# Mutations in an antibody Fv against a LysM domain-containing protein

The target was a LysM domain-containing protein, with the sequence: MAKYSNTSPYFNTSENNISLDFLVPRTITAEPDDVTYTITRTYAYRPDLLAFDLYGTPRLWWVFAQRNPDVIEDPIYDFAPGRTIQLPKLSNLKNDLGI

The starting Fv, numbered sequentially along each chain, was: VH: QVQLVQSGAEVKKPGASVKVSCKGSGYTFTKYAEHWVRQAPGQRLEWIGEIIPAFDFPKYNQKFKGRVTLTVDISASTAYMELSSLRSEDTAVYYCARVDNIYNSFIWGQGTLVTVSS VL: DVVMTQSPLSLPVTPGEPASISCRSSQSLVAFDGYNFLNWYLQKPGQSPQLLIYGASNRASGVPDRFSGSGSGTDFTLKISRVEAEDVGVYYCMQGWDEPYTFGQGTKVEIK

Computed backbone of the complex, before any changes:
Amino acid sequence: MAKYSNTSPYFNTSENNISLDFLVPRTITAEPDDVTYTITRTYAYRPDLLAFDLYGTPRLWWVFAQRNPDVIEDPIYDFAPGRTIQLPKLSNLKNDLGI
Amino acid sequence: QVQLVQSGAEVKKPGASVKVSCKGSGYTFTKYAEHWVRQAPGQRLEWIGEIIPAFDFPKYNQKFKGRVTLTVDISASTAYMELSSLRSEDTAVYYCARVDNIYNSFIWGQGTLVTVSS
Amino acid sequence: DVVMTQSPLSLPVTPGEPASISCRSSQSLVAFDGYNFLNWYLQKPGQSPQLLIYGASNRASGVPDRFSGSGSGTDFTLKISRVEAEDVGVYYCMQGWDEPYTFGQGTKVEIK
């Protein structure tokens, strides 16, 4: 269960509140080999499902919004079919995230 | 300029398999999904599936699931479609296509005629 | 699957006259931002399909202005204001809204 969504209206947790510096979304570097992808109805409003299918984990659902801030402002409503976004490759994500 | 160049025509017997290749040029092969569509004589175009090369992630029209395999060779900028257990109704022209995300449309290869006959 | 239905399936025309092709989808193809996931292709004899219209009404680059598309939601129309000999071929509508992507039956336009 992801708690650190950069798009959640409840950014702060109710207990054990961590500094906002730990909750600030990480930067995803634009890379020339990012994949150009138009969101299909299968993944409409489901960045977690796309992350699972592409990266093997739903926990990376937030990377699409971070990579595409001019396209995805609201993580639910803006993850809509027909929107064209850039998908970071997993290897580049690992570099950005130190994983 | 974007080009998709497909392998040549094939004649197969029922029960055999066919593998059609599609080499992309004029673009970064890994940046776009590759699609496959077929057209049997006198029939409408049918979407077979897609693959995103960077993720090696195929998706299939359920009509063909179990008989079709989509793969890529990134180093050769080439996508492949393999269709097994061929039947006479699989006789068609098979197209590869790349999505043009500006138009939300396909840029098509030249097509590959696959004929299945006894 | 989204069913795409074209009418007519055969359209003989006299050169210089208008032509009109209807395409109807079993589901709405319009997104909430107003974009319609409906494309028109022309397949000339012996060729692969080529894009004419995207988003229901936008001409692709290099397509003559005698071609126009209209419609929204479930009902779409391709019009050719003045058919020329080079316009012969089969016209297909395609929905890109929902997988599997589907095509109409095709409308064969030919000179009579």

Every structure and outcome here reflects a computer prediction of the interface, not a laboratory measurement.

1. The first variant put valine in place of heavy Phe55 and aspartate in place of light Trp97. In the starting baseline, the phenylalanine lay against target Val35, Leu54, Tyr55, Leu87 and Lys89, and the tryptophan against target Arg41 and Pro81. Under these mutations, predicted affinity moved sharply downward. The Fv could no longer be placed reliably on the target. Removing two large rings probably cost much buried surface, although their shares could not be separated.

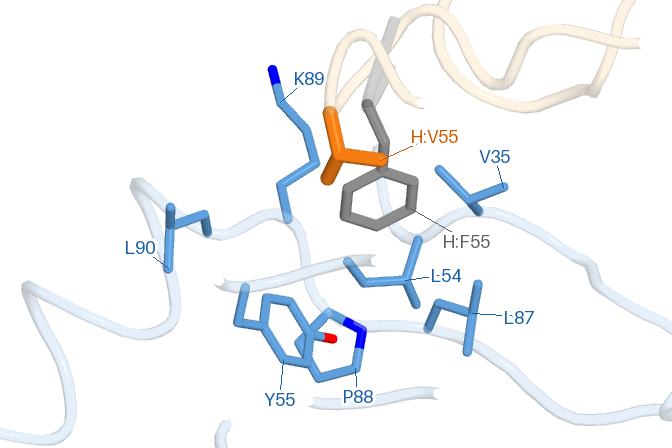
Valine (orange) in place of heavy Phe55 (gray), with target residues in blue, including Val35, Leu54, Tyr55, Leu87 and Lys89. In every panel, a dashed line is a polar contact in that particular model; the description keeps to bonds found in a majority of the models.

2. Asparagine was tried in place of heavy Ala33, which had no consistent contact with the target. After this mutation, the binder showed a loss in predicted affinity relative to the baseline. Its modelled position was uncertain, so no contacts were available to explain the loss.

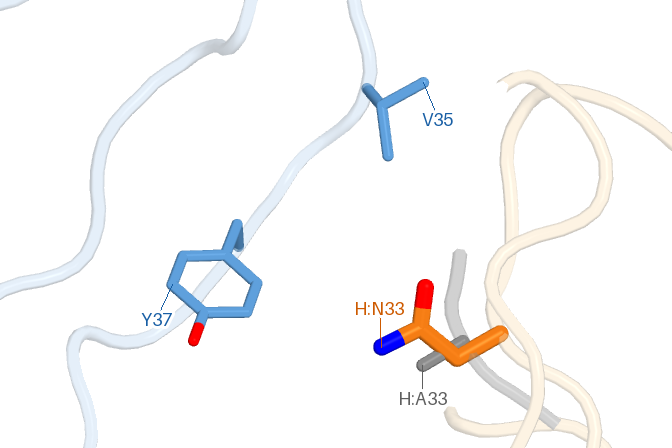
Asparagine in place of heavy Ala33, with target Val35 and Tyr37.

3. This variant had lysine in place of heavy Ala54, which touched target Lys89, and glutamine in place of light Phe37, which rested on target Gly82. The modelled interaction was greatly weakened, and no dependable arrangement of the complex emerged. Repulsion between the two lysines, loss of the ring over the glycine, or both may have been responsible.

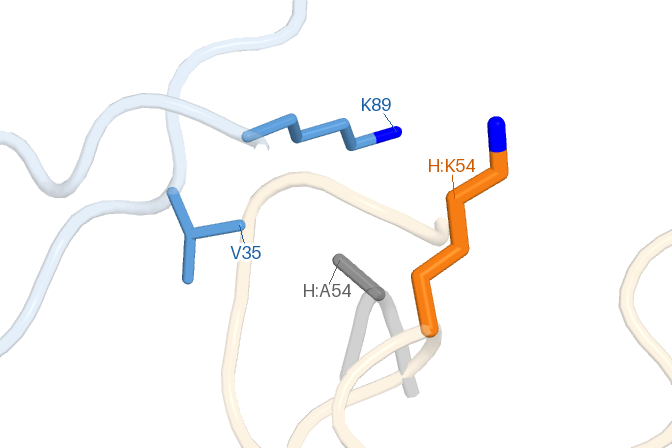
Lysine in place of heavy Ala54, with target Val35 and Lys89.

4. Tyrosine went in place of light Glu99, which only grazed target Thr40 and Thr42. The predicted grip on the target loosened greatly, leaving the binding geometry unclear. Such faint contacts did not account for so large an effect, though the site may have lacked room for a ring or favored a negative charge.

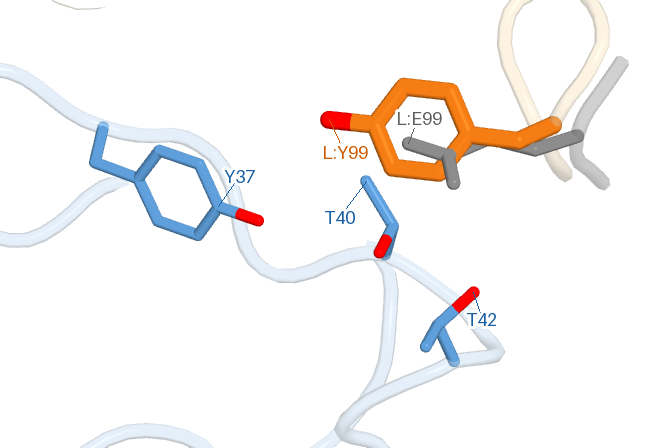
Tyrosine in place of light Glu99, with target Tyr37, Thr40 and Thr42.

5. Leucine was put in place of heavy Phe55, the CDR-H2 ring seated among target Val35, Leu54, Tyr55, Leu87 and Lys89. Once this mutation was made, the binder was predicted to hold the target far more loosely than the baseline did. It could not be positioned with confidence. Since leucine is also hydrophobic, this patch probably required the size and flat shape of the ring as well.

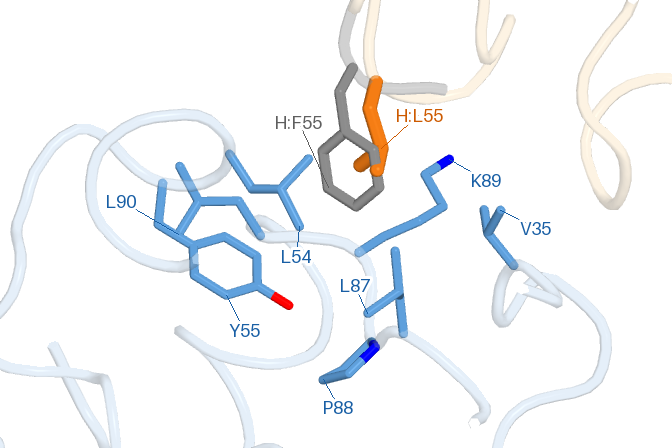
Leucine in place of heavy Phe55, with target residues including Val35, Leu54, Tyr55 and Leu87.

6. Lysine was tried in place of light Tyr35, a CDR-L1 residue with no persistent target contact. The mutation seemed to enhance predicted affinity greatly, and the variant became the baseline. The lysine found no lasting partner either. Elsewhere, heavy Ile102 gained a contact with target Thr84, while heavy Asn101 lost one with target Thr36. An indirect effect on loop shape or overall charge was possible, but the contacts gave no clear explanation.

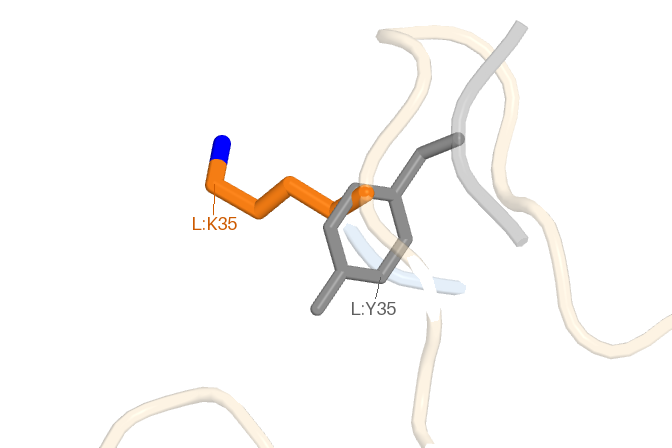
Lysine in place of light Tyr35, with no target residue near enough to be drawn.

7. Leucine went in place of heavy Lys31, which formed hydrogen bonds to target Gln86 and the backbone of target Asp34, plus a backbone-to-backbone bond with target Thr36. Under this mutation, computed affinity did not move appreciably, and the baseline was retained. The leucine lay against target Asp33 instead of making those bonds, and heavy Phe55 gained a contact with target Pro88. The new packing may have offset the lost bonds, which often contribute little where water competes for them.

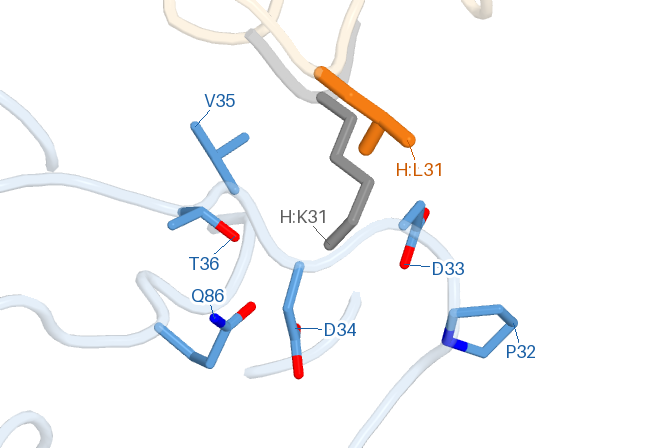
Leucine in place of heavy Lys31, with target residues including Asp33, Asp34, Thr36 and Gln86.

8. This variant had arginine in place of light Phe37, whose ring lay against target Thr38 and Gly82. After the mutation, the binder showed a large loss in predicted affinity relative to the baseline. The arginine formed a hydrogen bond to the backbone of target Gly82. Light Phe32 and light Glu99 gained packing against target Gly82 and Thr40, respectively, while heavy Ile102 lost its contact with target Thr84. Glycine leaves the backbone open to a flat ring, and a hydrogen bond was apparently a poor substitute for that fit.

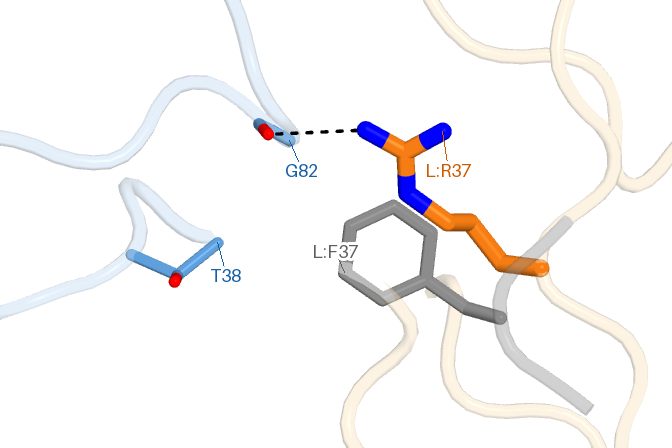
Arginine in place of light Phe37, with target Thr38 and Gly82.

9. Asparagine was put in place of heavy Phe57, which leaned on Asp53 and Leu54 in a target helix. In this variant, the predicted interaction was weakened. The asparagine only brushed those two residues, suggesting that a small polar side chain covered too little of the helix.

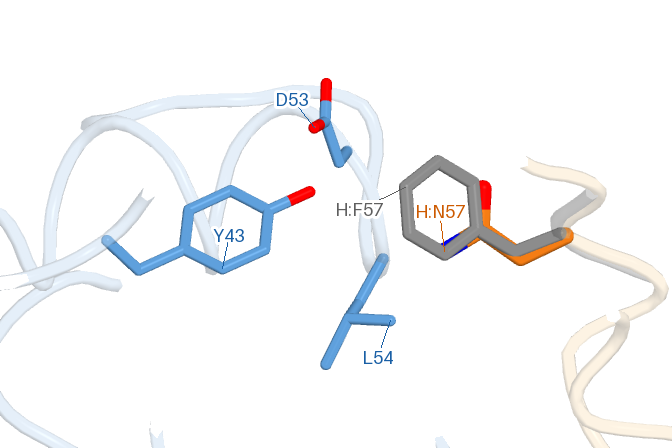
Asparagine in place of heavy Phe57, with target Tyr43, Asp53 and Leu54.

10. This variant combined asparagine in place of heavy Ala33, which lacked a regular target partner, with arginine in place of light Phe32, which touched target Ala80 and Arg83. The modelled grip tightened, and both mutations entered the baseline. The asparagine skimmed target Val35, Thr36 and Tyr37. The arginine lay against target Tyr77, hydrogen-bonded to its backbone and formed a salt bridge with target Asp78, despite the like charge of target Arg83 nearby. These polar contacts offered a plausible explanation, since the asparagine alone had been unfavorable in variant 2. However, the baseline had changed since then, and the arginine was never tried alone.

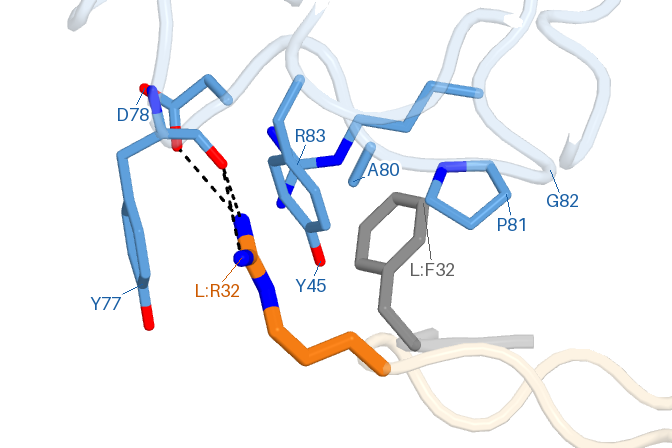
Arginine in place of light Phe32, with target residues including Tyr45, Tyr77, Asp78, Ala80 and Arg83.

11. Isoleucine was tried in place of heavy Phe57, which still rested on target Asp53 and Leu54. Once this mutation was made, the binder was expected to grip far more loosely than the baseline did. Its placement on the target was unresolved. With both polar asparagine and nonpolar isoleucine unfavorable, the helix seemed to prefer a broad aromatic face.

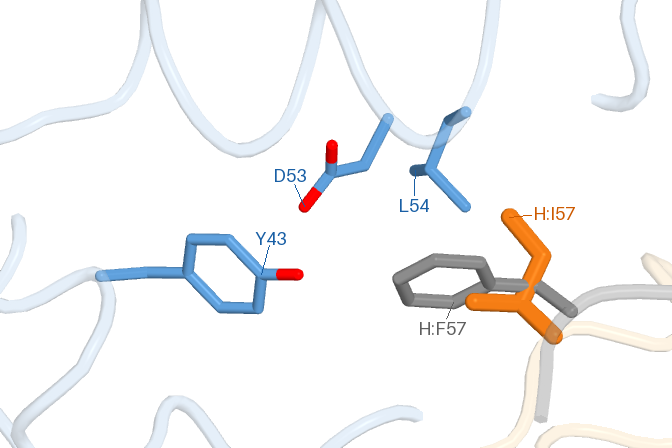
Isoleucine in place of heavy Phe57, with target Tyr43, Asp53 and Leu54.

12. Glutamate went in place of heavy Ile102, a CDR-H3 residue that touched target Thr84 and hydrogen-bonded through its backbone to target Thr38. The mutation appeared to enhance predicted affinity and was carried into the baseline. The glutamate made only glancing contact with target Thr38, Gly82 and Thr84, which did not explain the gain. A charged group may have suited a partly exposed site beside the threonines.

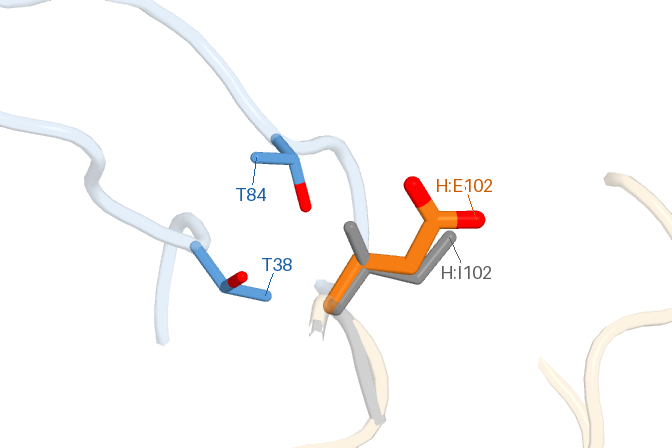
Glutamate in place of heavy Ile102, with target Thr38 and Thr84.

13. This variant had valine in place of heavy Ile52, which lay against target Tyr37, and tyrosine in place of light Phe37, which covered target Gly82. Under the pair, predicted affinity moved steeply downward, and no trustworthy binding geometry was obtained. Valine removed one carbon and tyrosine added one hydroxyl group, so at least one site probably demanded a close fit.

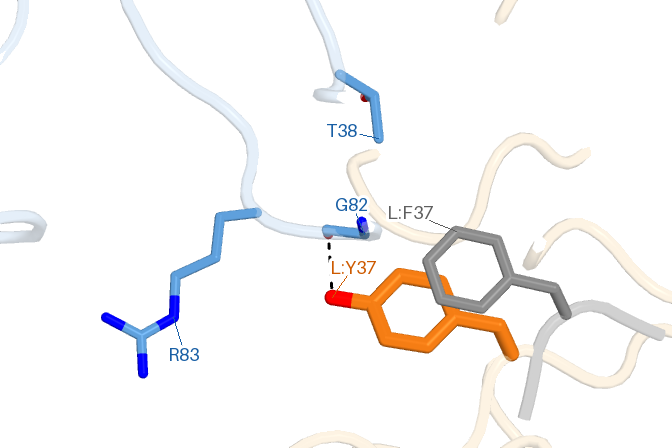
Tyrosine in place of light Phe37, with target Thr38, Gly82 and Arg83.

14. Phenylalanine was put in place of heavy Ala54, which now just reached target Val35, and arginine in place of heavy Glu102, which grazed target Thr38, Gly82 and Thr84. After these mutations, the binder showed a loss in computed affinity relative to the baseline. The new ring met target Lys89, whereas the arginine had no stable target contact. Either added bulk beside heavy Phe55 or the charge reversal could have caused the loss.

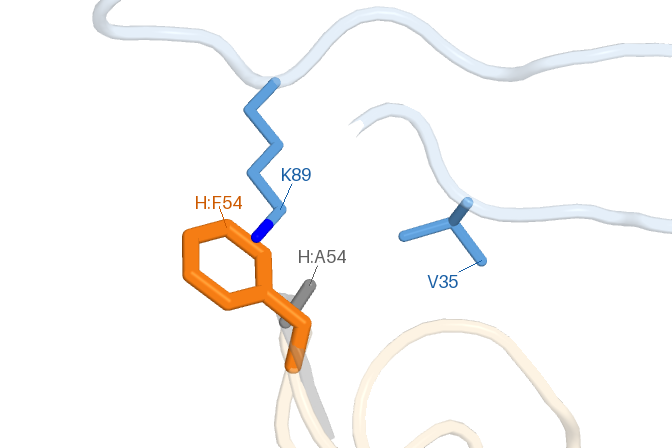
Phenylalanine in place of heavy Ala54, with target Val35 and Lys89.

15. Methionine was tried in place of heavy Phe55, which contacted target Val35, Leu54, Tyr55, Leu87 and Lys89. In this variant, the modelled interaction was much weakened. Methionine kept only the two leucines as partners, although heavy Ile52 picked up target Val35. A slender, flexible chain apparently could not fill the patch as the ring had.

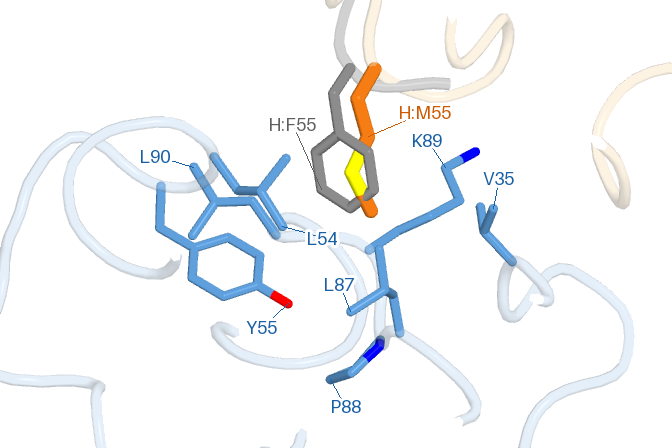
Methionine in place of heavy Phe55, with target residues including Val35, Leu54, Tyr55, Leu87 and Lys89.

16. Isoleucine went in place of heavy Phe55 and alanine in place of heavy Phe57. The first ring occupied the patch around target Val35 and Leu87, the second touched target Asp53, and both met target Leu54. The predicted grip loosened greatly, and the complex could not be modelled reliably. This agreed with the single mutations at both positions and probably reflected lost aromatic packing.

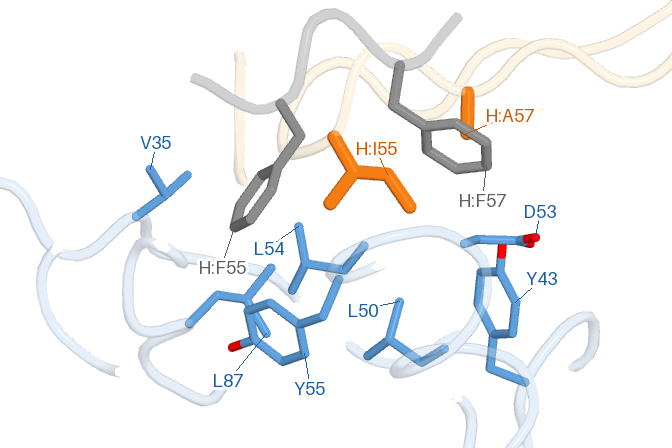
Isoleucine in place of heavy Phe55 and alanine in place of heavy Phe57, with target residues including Val35, Asp53, Leu54, Tyr55 and Leu87.

The best design overall was variant 12, which was predicted to bind far better than the starting Fv. It carried lysine in place of light Tyr35, arginine in place of light Phe32, asparagine in place of heavy Ala33 and glutamate in place of heavy Ile102.

Its sequence was: VH: QVQLVQSGAEVKKPGASVKVSCKGSGYTFTKYNEHWVRQAPGQRLEWIGEIIPAFDFPKYNQKFKGRVTLTVDISASTAYMELSSLRSEDTAVYYCARVDNEYNSFIWGQGTLVTVSS VL: DVVMTQSPLSLPVTPGEPASISCRSSQSLVARDGKNFLNWYLQKPGQSPQLLIYGASNRASGVPDRFSGSGSGTDFTLKISRVEAEDVGVYYCMQGWDEPYTFGQGTKVEIK

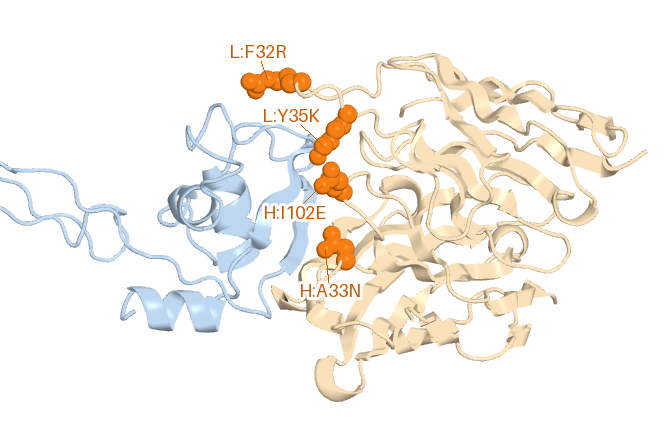
The whole final complex, with the target in pale blue, the binder in pale orange and the side chains that differ from the start as orange spheres.

The predictions favored a binder that met this target with aromatic rings: heavy Phe55 in the largely hydrophobic patch of target Val35, Leu54, Tyr55, Leu87 and Lys89, heavy Phe57 against target Asp53 and Leu54, and light Phe37 over target Gly82. Heavy Ile52 on target Tyr37 and light Trp97 on target Arg41 and Pro81 also seemed worth keeping, though each was changed only alongside another residue. Heavy Tyr32 on target Thr36 and the salt bridge from light Asp98 to target Arg41 went untested.

Around this core, the predictions favored polar side chains: lysine at light 35, glutamate at heavy 102, and arginine at light 32 together with asparagine at heavy 33. Of these, only the arginine made firm contacts in the final model, including hydrogen bonds to target Tyr45 and the backbone of target Tyr77. Heavy 31 accepted lysine or leucine. The predictions disfavored tyrosine at light 99, asparagine at heavy 33 on its own, and both paired mutations that enlarged heavy Ala54. Most consistently, they disfavored exchanging any of the three core phenylalanines for a nonaromatic side chain.